# Editing a nanobody against a DUF1367 family protein

The surface this nanobody covers combines helices, strands and loops, with aromatic and aliphatic side chains lying among charged ones. It belongs to a DUF1367 family protein from Bacteroidales. All structures and binding effects described here are computed, not measured.

Target sequence: MFNSTRQLTMDIYCKVTQYGLVPLYNTDLELKKHLKIGNVVKCKVSNPRNYEHHKKFFALVRLTFDNLPLPLVEKWHIHNEQDMLRRFKRDLGYFTNTLNEYGEHEIEYLSISFAAMEQHEFEKFYNQCIDLVLNKYIKGIDKDDLITEIEEFK

Starting nanobody: QVQLQESGGGLVQAGGSLRLSCAASGSVFSANIMGWYRQAPGKEREQVAGITSGDYTDYADSVKGRFTISRDNDTVYLQMNSLKPEDTAVYYCAASFNYRFWDGNGADYWGQGTQVTVSS

In silico complex, binder last:
């Protein structure tokens, strides 16, 4: 996992149909729309290691982003789901912190696929994100209601 | 060089309280996550509590509501209330500059450990 070459590729989750690969979620459809009709592209196709992790995590990030109070949106400059994900990572310590040659801290957020996490790692991270939502991001939400919304998210 | 120095362990009766301290020197005070692990005889080391540089705290289920972690610059505290015999263990201060703290094997720096013994 890693580096600047990821800027040249995109991950689009697709459902296999008799007519081909169709974007799975609206965010996958939006990514596909950046491809020009008629262009030739090279695709790597793989079965996702853990589709349920991706589904739950996408739902959690989207629900949090859609319901984040405006003061926090403005304070943290949360403009999209990627910004929301980065905020989760920052608050939970999911980054690398090093000192450069000038004594300044350099922070690099982990760019790992949550679908690739081992089950226990995903459950730990996922539960920590739930804790953040309930206690810091969106106060007043019942835990069981949030979990139900995630599991029923389409 | 980074060092973690624990204090505050000891013998206490069930229902009692102890406060552990961990003083850090060097660059550890800028660690992403600091906290406490414990290991009872014959058992695997387990995460007890952690606090991030962003003040997020997390606890093992077995200690939630009884233990409180806090941070003051380069010192991390663990207030342990309503202690039970099953809390008997060596408690280790730990610090990490990455996320691996949460998975039990990822701390970059460890203290020597301090014994906590809870008698019934």
């Amino acid at each position: 996992m890693f580096n600047s070459t990821r800027q040249l590729t995109m991950d689009i989750y697709c459902k296999v149909t008799q007519y081909g690969l169709v974007p799975l979620y609206n965010t996958d459809l939006e990514l596909k729309k950046h491809l020009k009709i008629g262009n030739v592209v090279k695709c790597k196709v793989s079965n996702p290691r853990n589709y349920e992790h991706h589904k739950k995590f996408f739902a959690l990030v989207r629900l949090t982003f859609d319901n984040l109070p405006l003061p926090l949106v403005e304070k943290w400059h949360i403009h999209n789901e990627q910004d929301m994900l980065r905020r989760f990572k920052r608050d939970l310590g999911y980054f690398t912190n090093t000192l450069n040659e000038y004594g300044e801290h350099e922070i690099e957020y982990l760019s790992i696929s949550f679908a690739a996490m081992e089950q226990h790692e995903f459950e730990k991270f996922y539960n920590q994100c739930i804790d953040l939502v309930l206690n810091k991001y969106i106060k007043g939400i019942d835990k069981d209601d949030l979990i139900t919304e995630i599991e029923e998210f389409k | 060089q980074v060092q973690l120095q624990e204090s505050g362990g000891g013998l206490v009766q069930a229902g009692g309280s102890l406060r552990l301290s961990c003083a850090a020197s060097g660059s550890v005070f800028s660690a992403n996550i600091m906290g406490w692990y414990r290991q009872a005889p014959g058992k695997e080391r387990e995460q007890v509590a952690g606090i991030t540089s962003g003040d997020y705290t997390d606890y093992a289920d077995s200690v939630k509501g009884r233990f409180t972690i806090s941070r003051d610059n380069d010192t991390v505290y663990l207030q342990m209330n309503s202690l039970k015999p099953e809390d008997t263990a060596v408690y280790y201060c730990a610090a990490s500059f990455n996320y691996r703290f949460w998975d039990g094997n990822g701390a970059d720096y460890w203290g020597q450990g301090t014994q906590v013994t809870v008698s019934s």

Residues are numbered sequentially along each chain, without an antibody numbering scheme. Every edit is to the binder, and each design is built on and compared with the incumbent, the best design so far.

## p.Ser30Ala/p.Asn32Thr/p.Trp102Phe

What do Ala30 and Thr32 in CDR1 do alongside Phe102 in CDR3?

Result: Computed binding goes down sharply, and no reliable pose emerges. Originally, the binder's Ser30 and Asn32 hydrogen-bond to target Asn97 and Phe95. Its Trp102 packs against target Tyr94, Lys124 and Gln128 and bonds to the Leu92 backbone. Phenylalanine lacks tryptophan's ring NH, a plausible cost, but the edits cannot be separated.

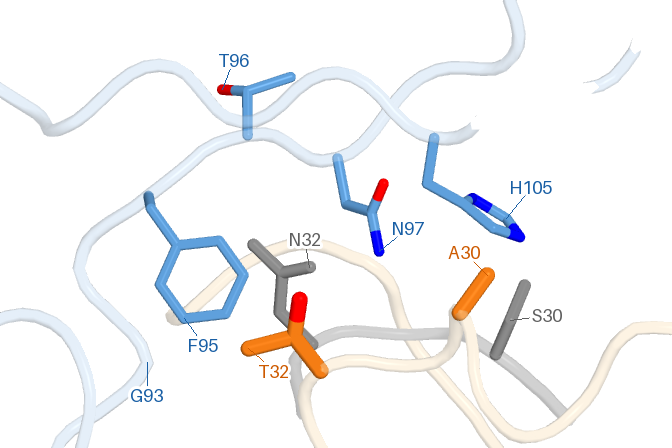
Edits p.Asn32Thr/p.Ser30Ala near target Phe95 and Asn97, with old side chains gray, new ones orange and target residues blue. Here and below, any dashes link polar atoms that lie close in one sampled model; some don't hold up in repeat predictions, and the text doesn't count them.

## p.Tyr56Asn/p.Tyr99Thr

How do asparagine at CDR2 position 56 and threonine at CDR3 position 99 compare with tyrosines?

Result: The calculation strongly disfavors them and cannot place the binder with confidence. Binder Tyr56 lies against target Leu92, Gln128, Asp131 and Leu132, hydrogen-bonding to Asp131, while binder Tyr99 rests on target Tyr94 and Leu110. Small polar replacements probably cannot cover these largely hydrophobic patches.

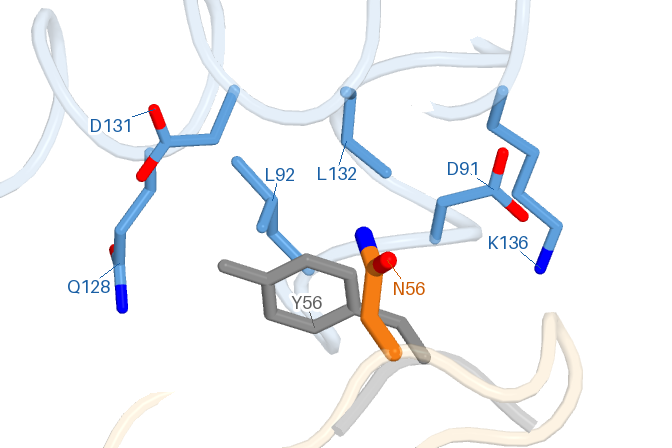
Edit p.Tyr56Asn with target Leu92, Gln128, Asp131 and Leu132.

## p.Asp58Glu/p.Asp103Trp

What happens when one aspartate becomes Glu58 in CDR2 and another becomes Trp103 in CDR3?

Result: The pair is predicted to boost binding and enters the incumbent. The binder's Asp58 sat near target Asp131, and its Asp103 near target Glu121, both like-charge pairings. The longer Glu58 keeps the salt bridge to target Lys124 without crowding Asp131. Trp103 packs on that lysine, while its neighbor Trp102 loses target Lys124 and Gln128. Relieved repulsion and new packing may both contribute.

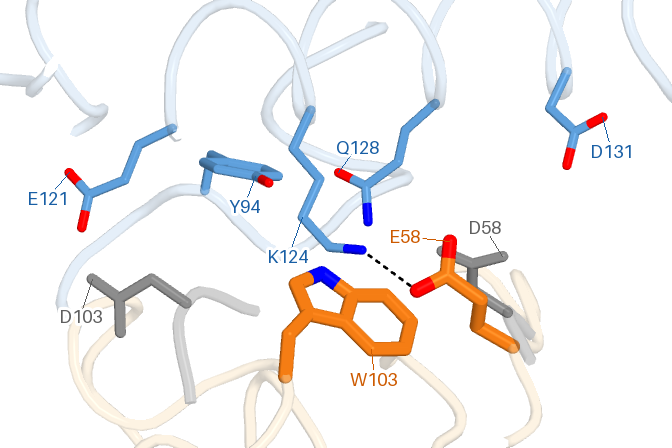
Edits p.Asp58Glu/p.Asp103Trp with target Glu121, Lys124 and Asp131.

## p.Ser30Asp/p.Asp108Gly

What follows from aspartate at CDR1 position 30 and glycine at CDR3 position 108?

Result: This design is computed to be highly unfavorable. Binder Asp30 keeps the backbone hydrogen bond to target Asn97 and adds packing on His105. Position 108 has no lasting target contact either way. Binder Trp102 comes away from target Tyr94, but the contacts hardly explain so large a drop.

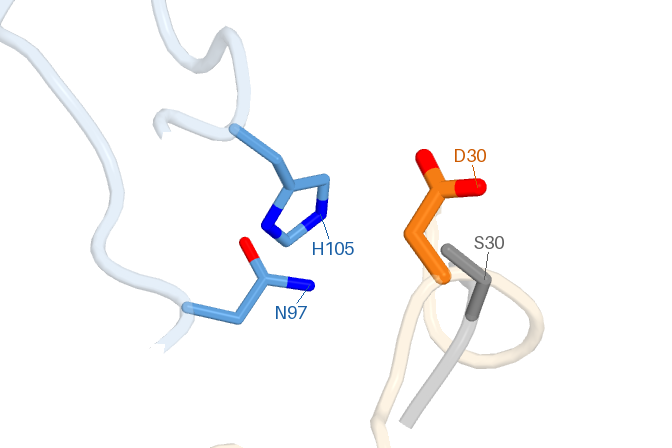
Edit p.Ser30Asp with target Asn97 and His105.

## p.Ser30Asp/p.Asn98Asp/p.Asn105Asp

How does the binder fare with aspartates at 30 in CDR1 and at 98 and 105 in CDR3?

Result: Computed binding goes down. Binder Asp30 retains the bond to target Asn97, Asp98 settles against target Thr96, which Asn98 only grazed, and Asp105 makes no steady contact. Binder Tyr99 gains packing and a backbone hydrogen bond with target Phe95, but Trp102 again loses target Tyr94, which may outweigh those gains.

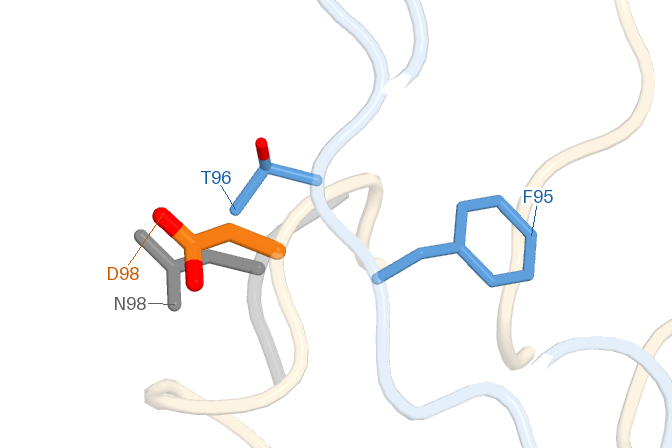
Edit p.Asn98Asp with target Phe95 and Thr96.

## p.Val28Leu/p.Ser53Trp/p.Glu58Phe

What is the effect of Leu28 in CDR1 with Trp53 and Phe58 in CDR2?

Result: They are predicted to destabilize the complex severely, leaving its geometry uncertain. In the incumbent, Val28 has no stable target contact and Ser53 just brushes target Arg90 and Phe95. Tryptophan may be too bulky there, and Phe58 cannot replace the salt bridge from Glu58 to target Lys124.

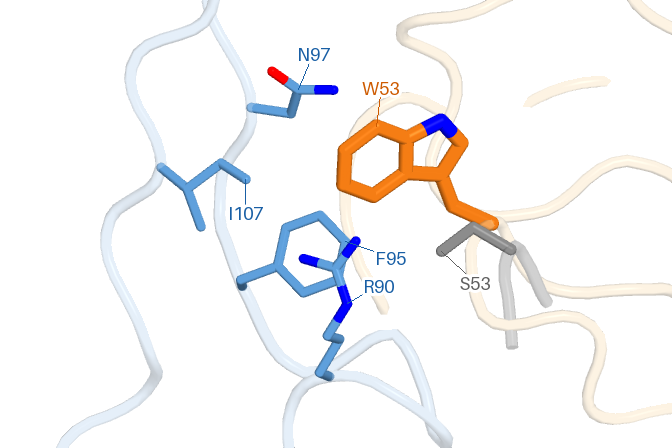
Edit p.Ser53Trp with target Arg90 and Phe95.

## p.Phe29Thr/p.Asn32Met

How does CDR1 respond to Thr29 and Met32?

Result: The calculation disfavors the pair. Binder Asn32 packed on target Phe95 and bonded to its backbone, whereas Met32, lacking the amide, holds no steady contact. Thr29 skims target Asn97 and His105, where Phe29 had no lasting contact. Binder Ala31 gains packing on target Phe95, while Tyr56 loses its bond to target Asp131. The lost hydrogen bonds offer a likely explanation.

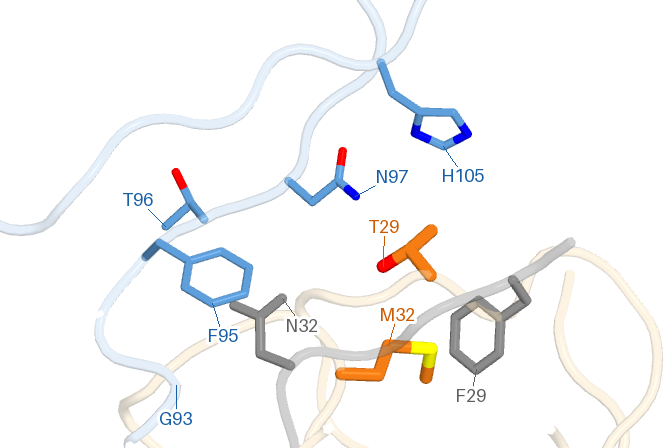
Edits p.Asn32Met/p.Phe29Thr with target Phe95, Asn97 and His105.

## p.Asn98Ala/p.Trp103Phe

What do Ala98 and Phe103 do in CDR3?

Result: Computed binding is essentially unchanged, so the incumbent stays. Ala98 gives up faint contact with target Phe95 and Thr96. Phe103 packs on target Lys124, as tryptophan did, and also on Glu121. Binder Trp102 regains target Gln128, while Tyr56 loses its bond to target Asp131. A smaller aromatic ring appears able to serve at 103.

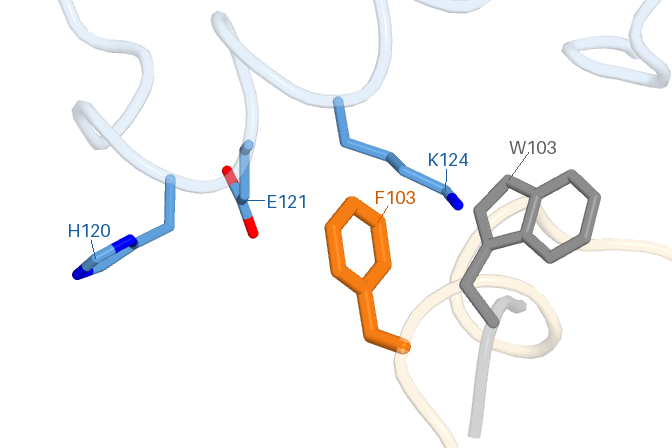
Edit p.Trp103Phe with target His120, Glu121 and Lys124, the old binder laid onto the new pose.

## p.Asn32Tyr/p.Phe97Tyr

What comes of tyrosines at 32 in CDR1 and 97 in CDR3?

Result: They are predicted to diminish binding greatly, and no dependable pose is found. Both sites meet a target strand: binder Asn32 bonds to target Phe95, and binder Phe97 pairs backbone to backbone with target Asn97. A ring replacing the small amide, or the added hydroxyl at 97, could disturb that close fit.

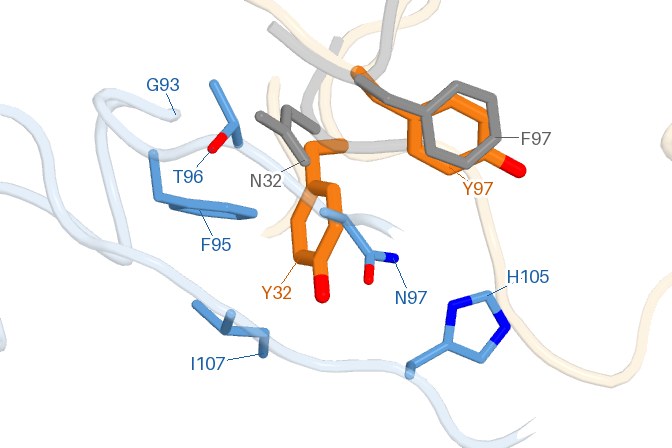
Edits p.Phe97Tyr/p.Asn32Tyr with target Phe95, Asn97 and His105.

## p.Gly54Ala/p.Trp103Gly

What if CDR2 takes alanine at 54 and CDR3 takes glycine at 103?

Result: Computed binding falls steeply, with no trustworthy placement. The incumbent's Gly54 hydrogen-bonds through its backbone to target Lys136, and may need a conformation or clearance that only glycine allows. Gly103, meanwhile, has no ring to lay on target Lys124.

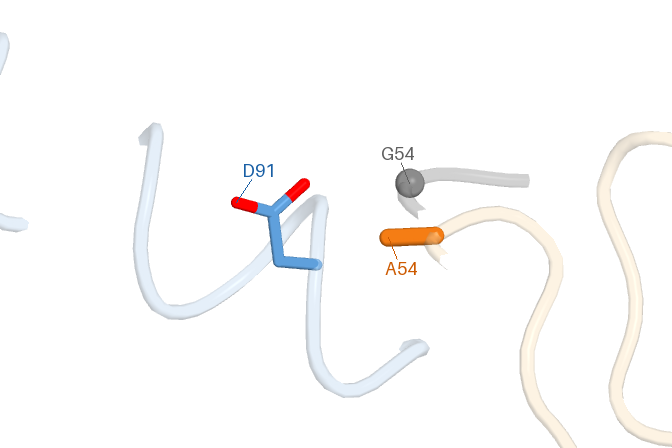
Edit p.Gly54Ala with target Asp91.

## p.Gly54Ala/p.Trp103Arg

And if Ala54 is paired with arginine at 103?

Result: This too is strongly disfavored by the calculation, and the pose is unresolved. The binder's Gly54 bond to target Lys136 is again at stake, and a positive side chain replaces the ring on target Lys124. The shared Ala54 is suspect, although both designs also remove Trp103.

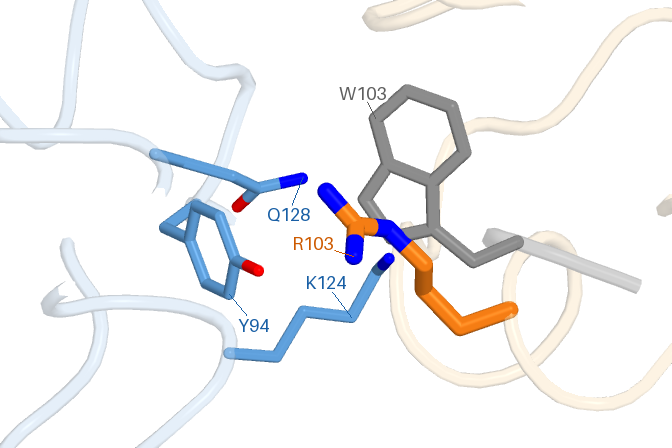
Edit p.Trp103Arg with target Tyr94, Lys124 and Gln128, the variant laid onto the earlier design's pose.

## p.Val28Leu/p.Asn105Asp

What do Leu28 in CDR1 and Asp105 in CDR3 do together?

Result: They are predicted to stabilize the complex, making this the incumbent. Neither position steadily touches the target, before or after. Yet binder Tyr99 gains packing and a backbone hydrogen bond with target Phe95, and Trp102 recovers target Lys124. The effect is presumably indirect, perhaps through loop shape.

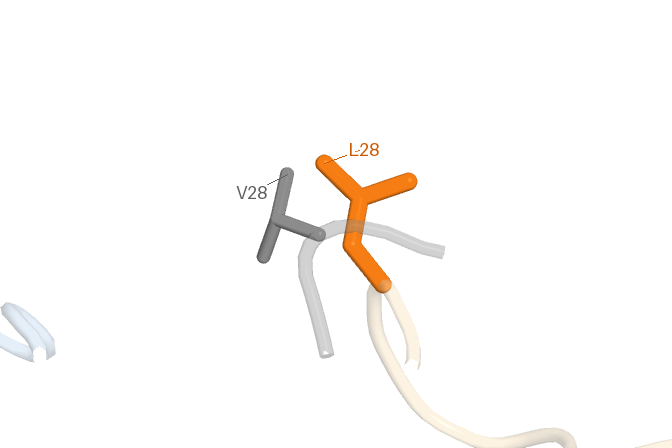
Edit p.Val28Leu, with no target residue close enough to be drawn.

## p.Gly54Arg/p.Tyr99Glu

How do the charges of Arg54 in CDR2 and Glu99 in CDR3 suit this surface?

Result: The combination is computed to be very unfavorable and yields no convincing pose. Binder Tyr99 now covers target Tyr94, Phe95 and Leu110, a hydrophobic patch unlikely to welcome a carboxylate. Arginine also adds bulk and positive charge where binder Gly54 bonds to target Lys136.

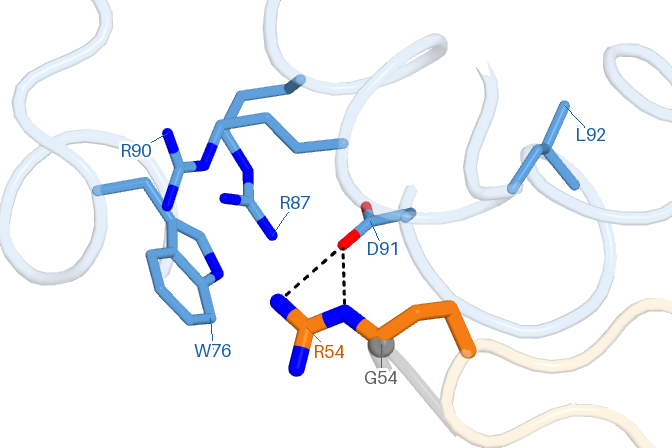
Edit p.Gly54Arg with target Arg87, Arg90 and Asp91.

## p.Glu58Thr/p.Tyr99Ile

What happens with the branched side chains Thr58 in CDR2 and Ile99 in CDR3?

Result: Computed binding drops substantially, and the binder shifts. Thr58 loses the glutamate's salt bridge to target Lys124 and hydrogen bond to Gln128. Ile99 packs on target Gly93 and Tyr94 but lets go of Phe95 and Leu110. Binder Phe97 loses its bond to target Asn97, and Trp102 its hold on target Leu92 and Tyr94. One or both edited sites seem to help position the whole binder.

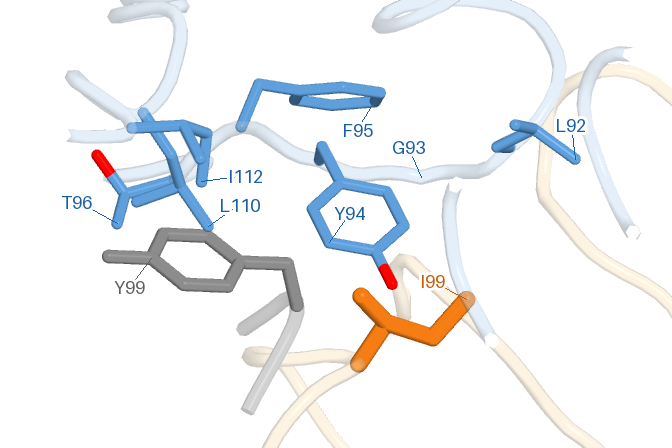
Edit p.Tyr99Ile with target Gly93, Tyr94, Phe95 and Leu110.

## p.Leu28Val/p.Trp103Arg

What about returning to Val28 in CDR1 while placing Arg103 in CDR3?

Result: The calculation disfavors this design. In the present incumbent, Trp103 packs on target Tyr94, Met117 and Glu121. Arginine keeps only Glu121, adding a salt bridge to it. Val28 grazes target His105, and binder Tyr99 loses its contacts with target Phe95. The ion pair apparently does not repay the lost packing, though the reversion may share responsibility.

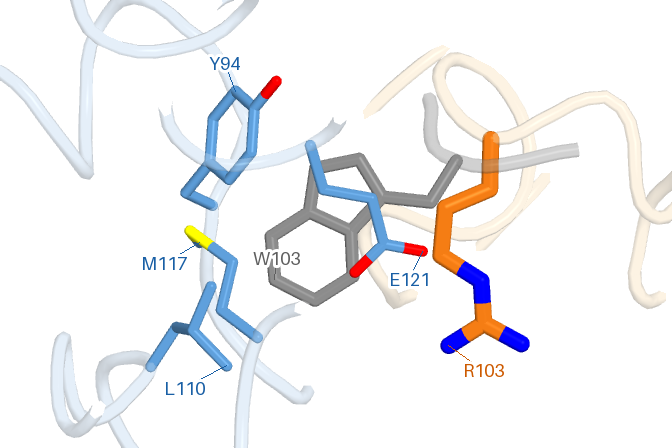
Edit p.Trp103Arg with target Tyr94, Met117 and Glu121.

## p.Ser30Asp/p.Asn98Asp/p.Asp108Gly

How does this incumbent take Asp30 in CDR1 with Asp98 and Gly108 in CDR3?

Result: Computed binding goes up, and the edits are kept. Like the serine before it, binder Asp30 hydrogen-bonds to target Asn97 and His105, and it adds packing on His105. Position 98 still only brushes target Phe95 and Thr96, position 108 has no steady contact, and binder Asp105 now lies near the like-charged target Glu121. The contacts explain little of the gain. Each edit appeared earlier in a disfavored design, so context evidently matters.

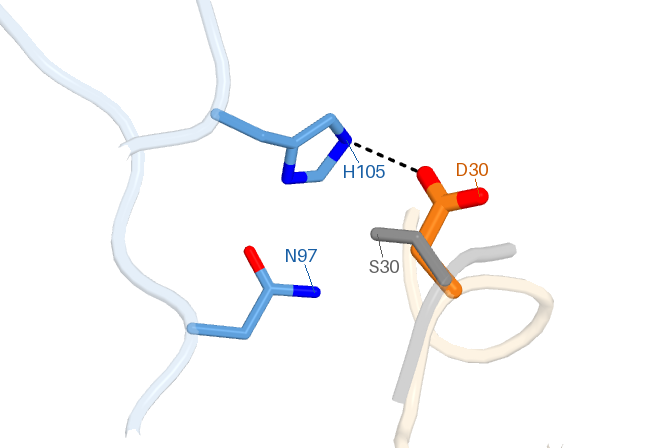
Edit p.Ser30Asp with target Asn97 and His105.

## The resulting design

The best design overall carries p.Val28Leu/p.Ser30Asp/p.Asp58Glu/p.Asn98Asp/p.Asp103Trp/p.Asn105Asp/p.Asp108Gly. The calculation strongly favors it over the start and models its interface with confidence.

Final nanobody: QVQLQESGGGLVQAGGSLRLSCAASGSLFDANIMGWYRQAPGKEREQVAGITSGDYTEYADSVKGRFTISRDNDTVYLQMNSLKPEDTAVYYCAASFDYRFWWGDGAGYWGQGTQVTVSS

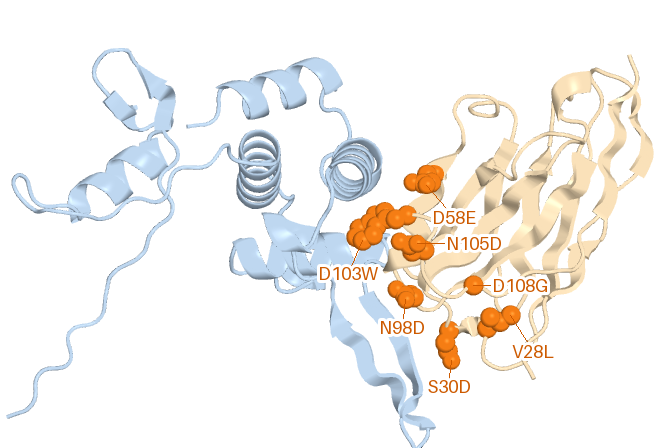
The whole final complex, target pale blue and binder pale orange, with side chains that differ from the start as orange spheres.

## What this target wants from a binder

Along the target's strands, the predictions favor hydrogen bonding: a small amide at binder position 32 for the Gly93 and Phe95 backbone, the backbones of binder Phe97 and Tyr99 paired with target Asn97 and Phe95, and serine or, in the right context, aspartate at 30 beside target His105.

On the hydrophobic patches they favor aromatic rings. Binder Tyr56 covers target Leu92 and Leu132 while bonding to Asp131, and binder Tyr99 covers target Tyr94, Phe95 and Leu110. Binder Trp102 bonds to the target's Leu92 backbone and packs on Tyr94. Position 103 suits tryptophan, or possibly phenylalanine, against target Glu121 and Lys124. In CDR2, the favored designs keep Thr52 at target Asp91, Gly54 at target Lys136 and an acid at 58 for target Lys124.

The predictions weigh against bulk at binder positions 32 and 53, side chains at 54, nonaromatic residues at 56, 99 and 103, and losing the charge at 58. Because every design combines edits, these preferences are inferences, and even positions away from the target deserve testing in combination.